# Varying a nanobody against a Rokubacteria cupin

A tyrosine flanked by alanine and leucine sits on a loop near the N-terminus of the target, a cupin domain-containing protein from unclassified Candidatus Rokubacteria. The starting nanobody (VHH) met it with both CDR1 and CDR2.

Target sequence: MKIRIRDHVAYLPDKLAKVALATTPRAQLDLYCVAPGQAQKPHTHADQDKVYVVLEGEGRVSLGAAEERLQAGEAVVAPAGTAHGLVNDGPAPLLVLVVVVPPPPHA

Starting nanobody: EVQLQASGGGLVQAGGSLRLSCAASGSFSYIGAMAWYRQSPGKERELVAKSAYGLTKYADSVKGRFTISNDAAKNTVDLQMNSLKPEDTAVYYCNAVVLLKRGGRTVAEDVWGQGTQVTVSS

Co-folded model of the target and the binder:
Amino acid sequence: MKIRIRDHVAYLPDKLAKVALATTPRAQLDLYCVAPGQAQKPHTHADQDKVYVVLEGEGRVSLGAAEERLQAGEAVVAPAGTAHGLVNDGPAPLLVLVVVVPPPPHA
Amino acid sequence: EVQLQASGGGLVQAGGSLRLSCAASGSFSYIGAMAWYRQSPGKERELVAKSAYGLTKYADSVKGRFTISNDAAKNTVDLQMNSLKPEDTAVYYCNAVVLLKRGGRTVAEDVWGQGTQVTVSS
């Protein structure tokens, strides 16, 4: 299944948009569309690894006590049990491809 | 369901201007972006301009000549096309990215309007 990822770019006014792209039994693929000033507060998944891949723009990713600044073409892995968060503190849109393994349980 | 109605196409001489307009109607949760695409015969459609939450993006070939504007109160997106060139000849499509909740997740759904022909004669 081919996905034209940039066709799914959209923003919400009060929070980052987590746009679902695909889900399999073993992986969840999302596009995070992060307008200037938006953030995902640090949180932890006990049972999921998360991979952030920056497609466009620049952002700050927290991993435990550490922080990394990422630009297009760069990625980080937050293993299960590692606190992680994301901030767009710049003037341009931030687009991040996110893989979650395995998909979290939900309705 | 969202429906898109586009207008404003036509024939114009090189150097001229046109304004395309697109209005969204119907039942929807949230329109997260509106855009204009174009397609010439034998080519894949390409993004011309996109507007979302006050953020704009343009194809390199139209920067400085085209301006996208969004009116959230009217659910419209317009494309002002100035300094038109023969290579701008294409069918122009309005697009909306509608954000929906499915299974507790946010899903983006593309809605497309009918194409409108723009022809730029030399």
């Amino acid at each position: 299944m081919k996905i034209r990822i940039r066709d799914h770019v959209a923003y919400l006014p009060d929070k980052l948009a987590k746009v679902a792209l695909a889900t399999t039994p073993r992986a969840q693929l999302d596009l995070y569309c992060v307008a200037p000033g938006q953030a995902q507060k640090p949180h932890t998944h006990a049972d999921q690894d998360k991979v952030y891949v920056v497609l466009e723009g620049e952002g700050r990713v927290s991993l435990g006590a550490a922080e990394e600044r990422l630009q297009a073409g760069e990625a980080v892995v937050a293993p299960a049990g590692t606190a992680h968060g994301l901030v767009n503190d710049g003037p341009a849109p931030l687009l991040v491809l996110v893989v979650v393994v395995p998909p979290p349980p939900h309705a | 369901e969202v429906q898109l109605q586009a207008s404003g196409g036509g024939l114009v001489q090189a150097g001229g201007s046109l304004r395309l307009s697109c209005a969204a109607s119907g039942s929807f949760s949230y329109i997260g972006a509106m855009a204009w695409y174009r397609q010439s015969p034998g080519k894949e459609r390409e993004l011309v301009a996109k507007s979302a939450y006050g953020l704009t993006k343009y194809a390199d070939s139209v920067k400085g000549r085209f301006t996208i504007s969004n009116d959230a109160a009217k659910n419209t997106v317009d494309l002002q096309m100035n300094s038109l060139k023969p290579e701008d000849t294409a069918v122009y499509y309005c697009n909306a990215v509608v954000l929906l909740k499915r299974g507790g997740r946010t899903v983006a759904e593309d809605v497309w309007g009918q194409g409108t022909q723009v022809t730029v004669s030399s």

All structures and effects described here were computer predictions, and nothing was measured in a laboratory. Residues are numbered sequentially along each chain, without an antibody numbering scheme.

The binder's Gly32 formed a backbone hydrogen bond with that tyrosine, the target's Tyr11. CDR3 reached the target's Ala10 and Leu12 and the strands carrying Ala20 and Asp30. Each variant was compared with the parent sequence, meaning the best design up to that point.

## Y30L/R105Y

In CDR1, the binder's Tyr30 rested on the target's Leu12 and Pro13. In CDR3, Arg105 lay against Ala20, hydrogen-bonded to Gln28 and formed a salt bridge with Asp30.

With both replaced, predicted binding was far weaker, and the variant was dropped. The complex could not be modelled reliably, and neither substitution could be blamed individually.

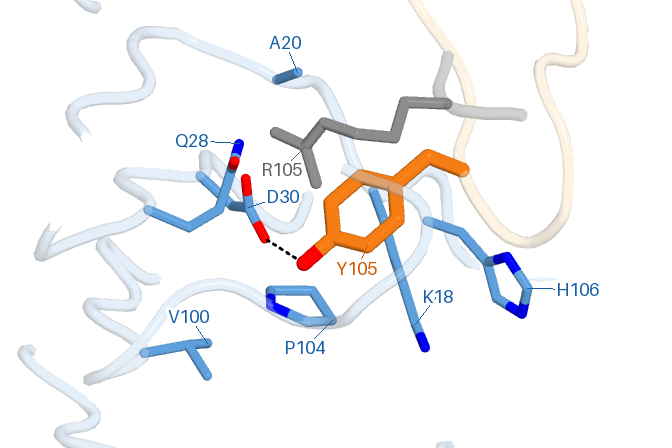
R105Y near the target's Ala20, Gln28 and Asp30, with the old side chain gray, the new one orange and target residues blue. Only one of the repeated predictions is pictured each time, with dashes for its possible hydrogen bonds; the text follows the consensus of the predictions, so the two can differ.

## L55W/T106Y

The binder's Leu55, in CDR2, touched the target's Tyr11, Ala35, Pro36 and Pro93. Thr106, in CDR3, made a backbone hydrogen bond with Ala20.

The predicted effect was positive, and this variant became the parent sequence. Trp55 lay against the target's Val9, Tyr11 and Pro93. Tyr106 covered Leu12 and bonded to the backbones of both Lys18 and Ala20. Extra nonpolar burial and better backbone pairing may have helped, although the two substitutions were not tested separately.

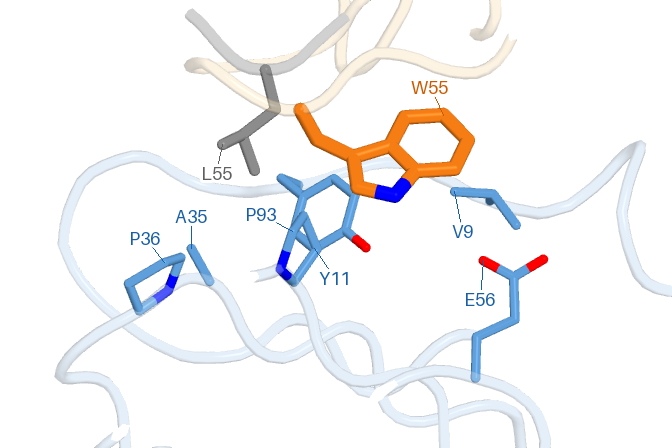
L55W among the target's Val9, Tyr11, Ala35, Pro36 and Pro93.

## G104D

The binder's Gly104, in CDR3, only grazed the target's Lys18. Aspartate here left predicted binding essentially unchanged, so the parent sequence stayed.

Asp104 formed a salt bridge with Lys18, while the neighboring Arg105 lost contact with the target's Ala20. These changes may have cancelled out. Exposed salt bridges also often yield little, because both charges must give up some water.

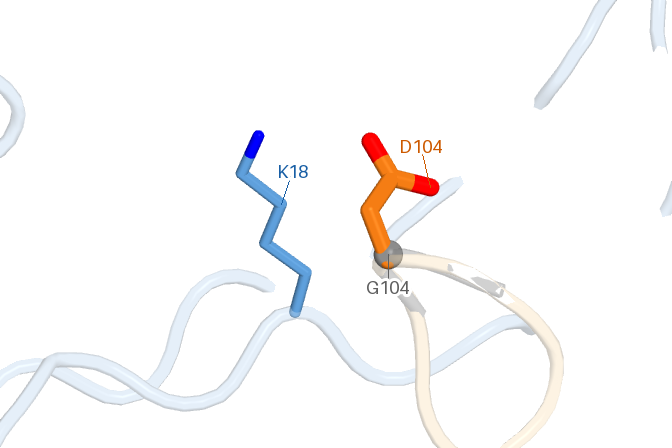
G104D beside the target's Lys18.

## R105K

The binder's Arg105 lay across the target's Ala20, Gln28 and Asp30, with hydrogen bonds to Thr23 and Gln28 and a salt bridge to Asp30.

Lysine was expected to hurt badly and was not kept. No dependable binding arrangement emerged. Lysine retains the charge but lacks arginine's flat guanidinium group, which can bond in several directions at once. Positive charge alone was apparently insufficient for a long side chain here.

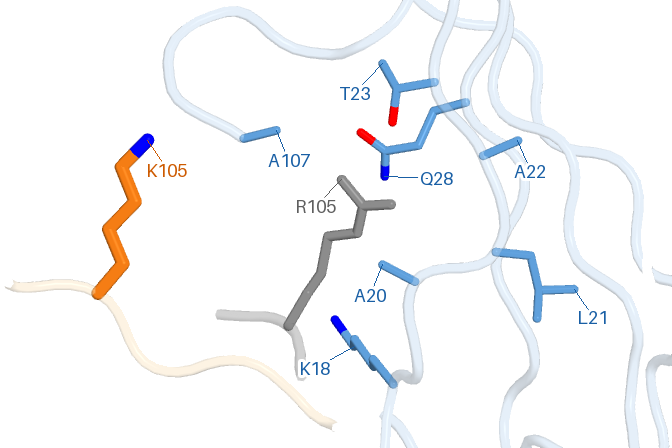
R105K laid onto the earlier design's pose, near the target's Ala20, Thr23 and Gln28.

## Y53K

In CDR2, the binder's Tyr53 sat against the target's Tyr11, Pro13 and Ala35. Predicted binding was stronger with lysine, which was carried forward.

Lys53 kept Tyr11 and Ala35 as partners but no longer rested on Pro13. Its flexible hydrocarbon stem may have fitted more easily than a ring, though the contacts did not explain the gain.

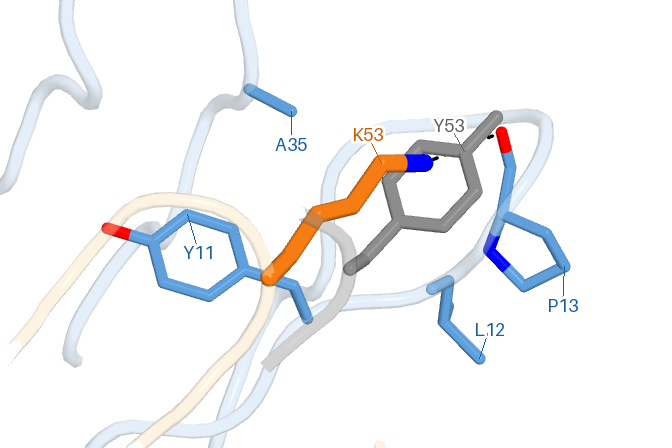
Y53K near the target's Tyr11, Pro13 and Ala35.

## K57S/L99F

The binder's Lys57, in CDR2, leaned on the target's Arg6, while Leu99, in CDR3, covered Ala10 and Leu12.

Together the substitutions had a negative predicted effect and were set aside. Ser57 hardly reached Arg6, and Phe99 added the target's Ala17 to leucine's partners. Meanwhile the binder's Arg105 lost its Ala20 contact and its hydrogen bond to Gln28. The larger ring may have nudged CDR3 out of place, but the serine could also have contributed.

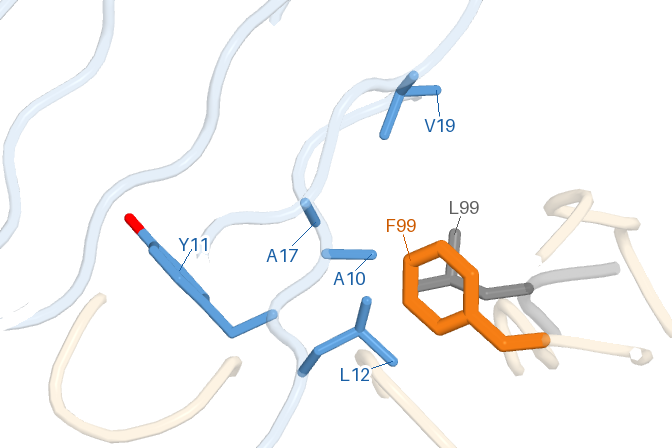
L99F near the target's Ala10, Leu12 and Ala17.

## L99G

This substitution removed the binder side chain that covered the target's Ala10 and Leu12. Predicted binding became much weaker, and leucine stayed.

Gly99 made no lasting contact, and the nanobody shifted. Its Gly32 lost the backbone bond to the target's Tyr11, while its Ala33 bonded to Asp7 instead of touching Ala10. Leu99 therefore seemed to be a hydrophobic anchor that also kept CDR1 in register.

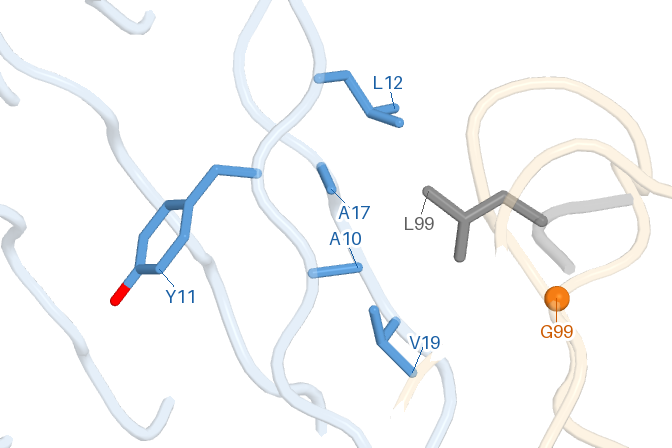
L99G near the target's Ala10, Tyr11 and Leu12.

## G32V/W55P

The binder's Gly32 supplied the backbone bond to the target's Tyr11. In the current parent sequence, Trp55 spread over Arg6, Val9, Tyr11, Pro93 and Leu95 and hydrogen-bonded to Glu56.

The predicted effect was strongly negative, and both were discarded. The nanobody's placement became uncertain. Branched valine may have crowded a close backbone approach, or proline may have distorted CDR2 while removing a broad contact surface.

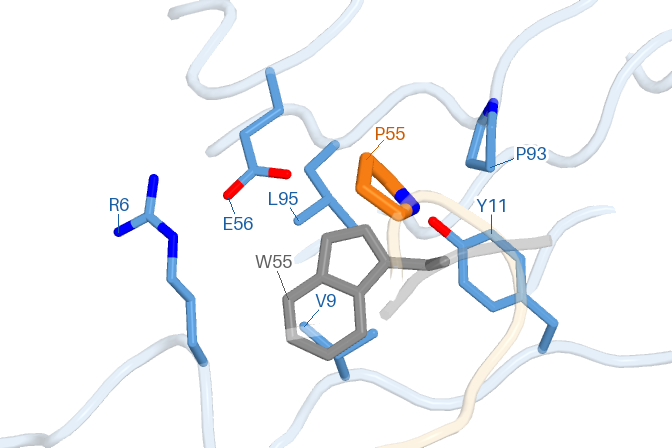
W55P laid onto the earlier design's pose, near the target's Arg6, Val9, Tyr11 and Pro93.

## K53Y/R105P

The binder's Lys53 touched the target's Tyr11 and Ala35, and Arg105 engaged Ala20, Gln28 and Asp30. Restoring tyrosine and introducing proline was expected to hurt greatly, so the parent sequence stood.

Tyr53 had the same partners as lysine. Pro105 touched the target's Lys18, Ala20 and Asp30 without arginine's polar bonds. Undoing Y53K probably cost something, and proline may also have constrained the backbone next to the binder's Tyr106.

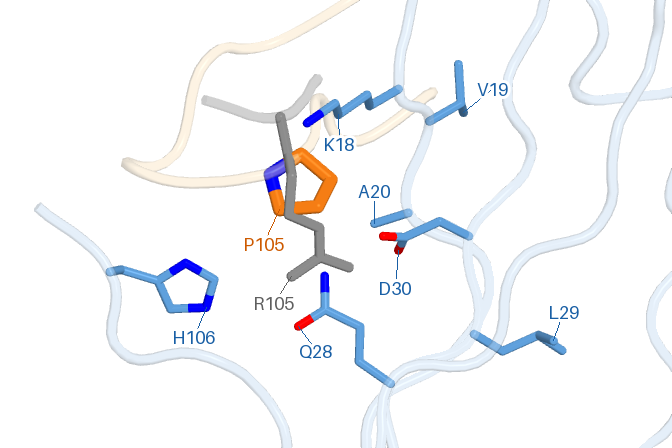
R105P near the target's Lys18, Ala20, Gln28 and Asp30.

## Y30V/R105G

The binder's Tyr30 rested on the target's Leu12 and Pro13, while Arg105 held its bonds to Gln28 and Asp30. With both side chains cut back, the predicted effect was roughly neutral, and the variant was not adopted.

Val30 retained Leu12, and Gly105 merely brushed the target's Lys18. Arginine's bonds were thus dispensable in this combination, so their loss alone could not explain the earlier results at position 105. Glycine may have let the loop relax where other replacements fitted poorly, or valine may have compensated.

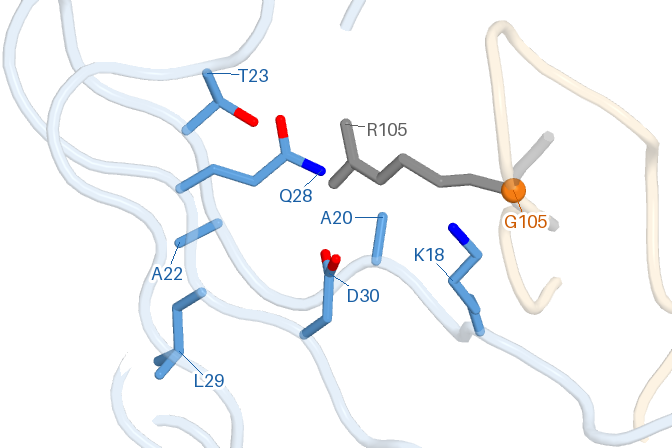
R105G near the target's Lys18, Ala20, Gln28 and Asp30.

## G32D/G54Y/W55Y

The binder's Gly32 bonded to the target's Tyr11, Gly54 skimmed Pro93, and Trp55 covered the patch around Val9, Tyr11 and Pro93.

Predicted binding was far weaker, and none of these was retained. Asp32 touched the target's Ala10 and still bonded to the Tyr11 backbone. Tyr54 occupied Tyr11, Ala35, Pro36 and Pro93, leaving Tyr55 without a steady partner. The binder's framework also lost hydrogen bonds to Arg6 and Asp7. Filling both glycine positions may have forced an unfavorable rearrangement.

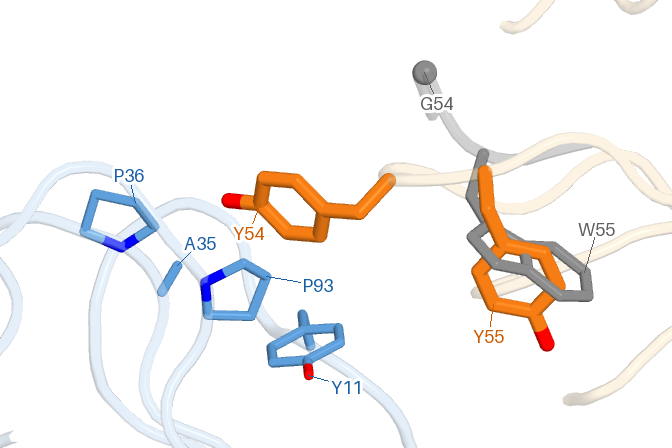
W55Y and G54Y near the target's Tyr11, Ala35, Pro36 and Pro93, with the old binder laid onto the new pose.

## Y106F

The binder's Tyr106 lay against the target's Leu12 and Lys15, hydrogen-bonded to Lys15, and paired with the backbone of Lys18 and Ala20.

Removing its hydroxyl made no appreciable difference to predicted binding, and tyrosine remained. Phe106 preserved everything except the hydrogen bond to Lys15, suggesting that the ring and backbone did the useful work.

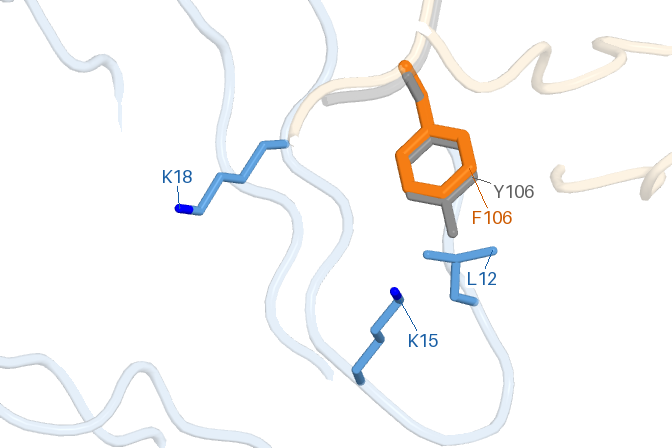
Y106F beside the target's Leu12, Lys15 and Lys18.

## G54P/W55F/G104F

The binder's Gly54 and Gly104 had only glancing contact with the target's Pro93 and Lys18, respectively, whereas Trp55 lay broadly across the Tyr11 and Pro93 patch.

This combination had a large negative predicted effect and was abandoned. Pro54 touched the target's Ala35, Phe55 met Tyr11, Ala35, Pro36, Ala92 and Pro93, and Phe104 scarcely reached Lys18. The binder's Gly32 lost its backbone bond to Tyr11. A stiffer CDR2 may have pulled CDR1 out of alignment, though no substitution was isolated.

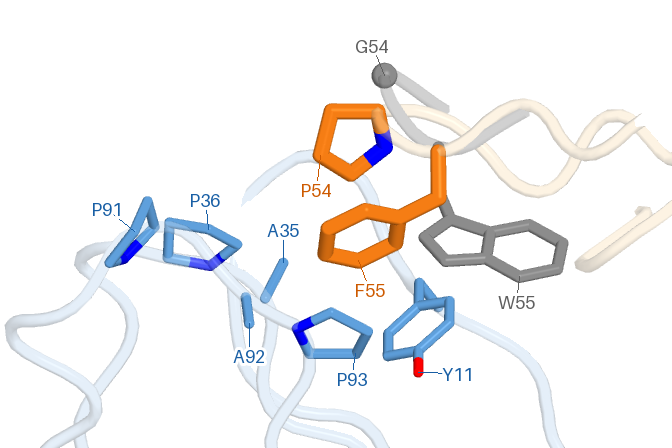
W55F and G54P near the target's Tyr11, Ala35, Pro36 and Pro93, with the old binder laid onto the new pose.

## I31V/W55M/G104D

The binder's Ile31, in CDR1, had no consistent target partner. Trp55 spanned the patch from the target's Arg6 to Leu95, and Gly104 lay just within reach of Lys18.

These substitutions were expected to help, and all three entered the parent sequence. Val31 made no steady contact, Met55 settled against the target's Tyr11, Ala35, Pro36 and Pro93, and Asp104 formed the Lys18 salt bridge. The binder's Lys53 also reached Pro13, although framework bonds to Arg6 and Asp7 disappeared. Since G104D alone had been neutral, flexible methionine was a plausible contributor, but valine or the combination could have mattered too.

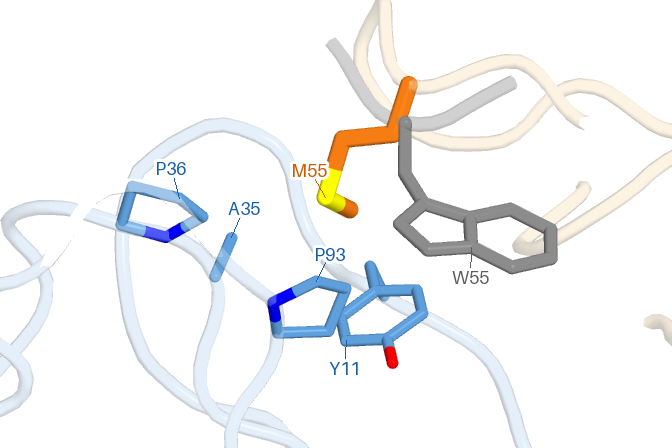
W55M near the target's Tyr11, Ala35, Pro36 and Pro93, with the old binder laid onto the new pose.

## L99F/D104S/Y106Q

Within the binder's CDR3, Leu99 covered the target's Ala10 and Leu12, Asp104 paired with Lys18, and Tyr106 contacted Leu12 and the backbone of Lys18 and Ala20.

Much weaker predicted binding ruled this variant out. Phe99 again reached the target's Ala17, but Ser104 had no steady partner, and Gln106 only grazed Leu12 and lost the backbone pairing. The binder's Lys53 also let go of Pro13. Losing the ring at 106 probably loosened CDR3, though the other substitutions may have shared the cost.

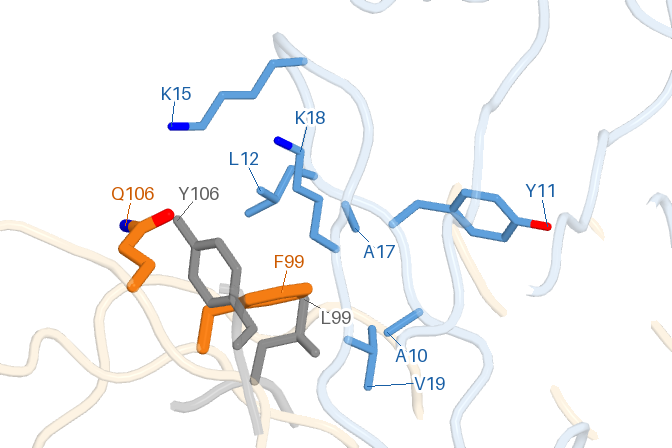
L99F and Y106Q near the target's Ala10, Leu12, Ala17 and Lys18.

## Y30H/A33P/L99R

The binder's Tyr30 rested on the target's Leu12 and Pro13, Ala33 lightly touched Val9, and Leu99 covered Ala10 and Leu12.

The trio was expected to hurt severely and was not kept. No trustworthy model of the complex resulted. Arginine would put a charge on a nonpolar patch, and proline could disturb the backbone beside the binder's Gly32, but their separate effects were unknown.

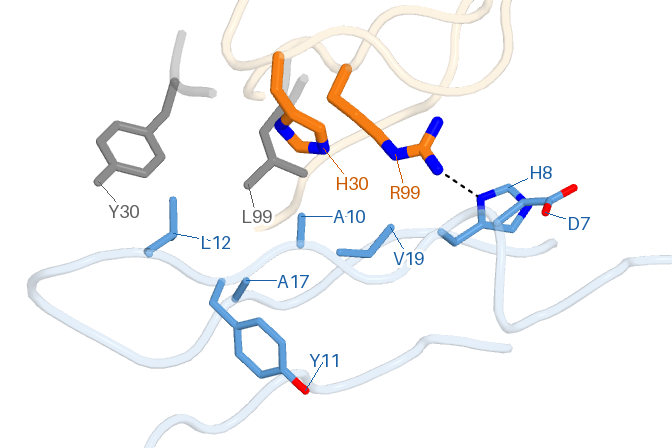
L99R and Y30H near the target's Ala10, Tyr11 and Leu12.

## M34W/L100Y

Neither the binder's Met34, in CDR1, nor its Leu100, in CDR3, made steady contact with the target. Predicted binding was stronger with aromatic residues at both positions, and they were kept.

Trp34 and Tyr100 also lacked steady target partners, so direct contacts did not explain the gain. They may have supported the loops through packing within the nanobody.

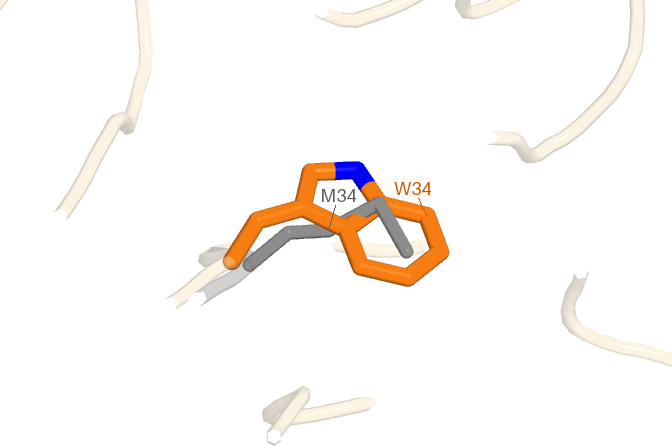
M34W, with no target residue close enough to be drawn.

## The resulting design and the target's preferences

That last variant was the best overall. It differed from the start by I31V/M34W/Y53K/L55M/L100Y/G104D/T106Y, with far stronger predicted binding and a confidently modelled interface.

Final nanobody: EVQLQASGGGLVQAGGSLRLSCAASGSFSYVGAWAWYRQSPGKERELVAKSAKGMTKYADSVKGRFTISNDAAKNTVDLQMNSLKPEDTAVYYCNAVVLYKRGDRYVAEDVWGQGTQVTVSS

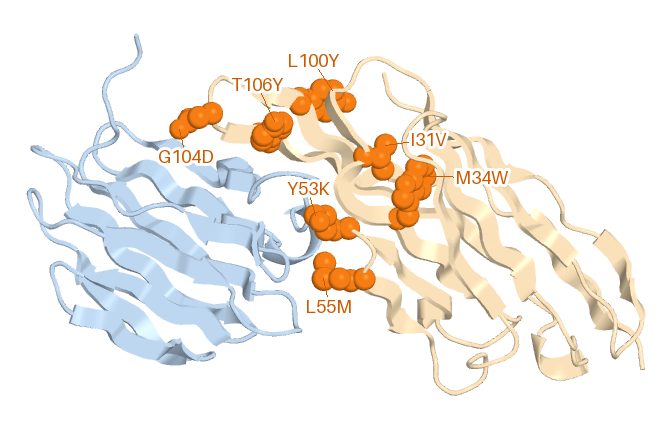
The final complex, with the target pale blue, the binder pale orange and side chains that differ from the start shown as orange spheres.

The predictions favored a binder built around the target's loop from Ala10 to Pro13. Leucine at binder position 99 covered Ala10 and Leu12, and glycine at 32 bonded to the Tyr11 backbone. In CDR2, lysine was preferred to tyrosine at 53, and the best design placed nonpolar methionine at 55 against the target's Tyr11, Pro36 and Pro93.

Along CDR3, they favored an aromatic ring at 106, with or without a hydroxyl, alongside backbone pairing to the target's Lys18 and Ala20. Arginine at 105 suited the target's Gln28 and Asp30, although glycine was tolerated together with Y30V. The salt bridge from the binder's Asp104 offered no predicted gain alone.

The clearest substitutions to avoid were L99G and R105K, each predicted to hurt greatly on its own. Variants that replaced Gly32 or Gly54, put phenylalanine or arginine at 99, or introduced proline into the binding loops were also disfavored, though always in combination with other changes.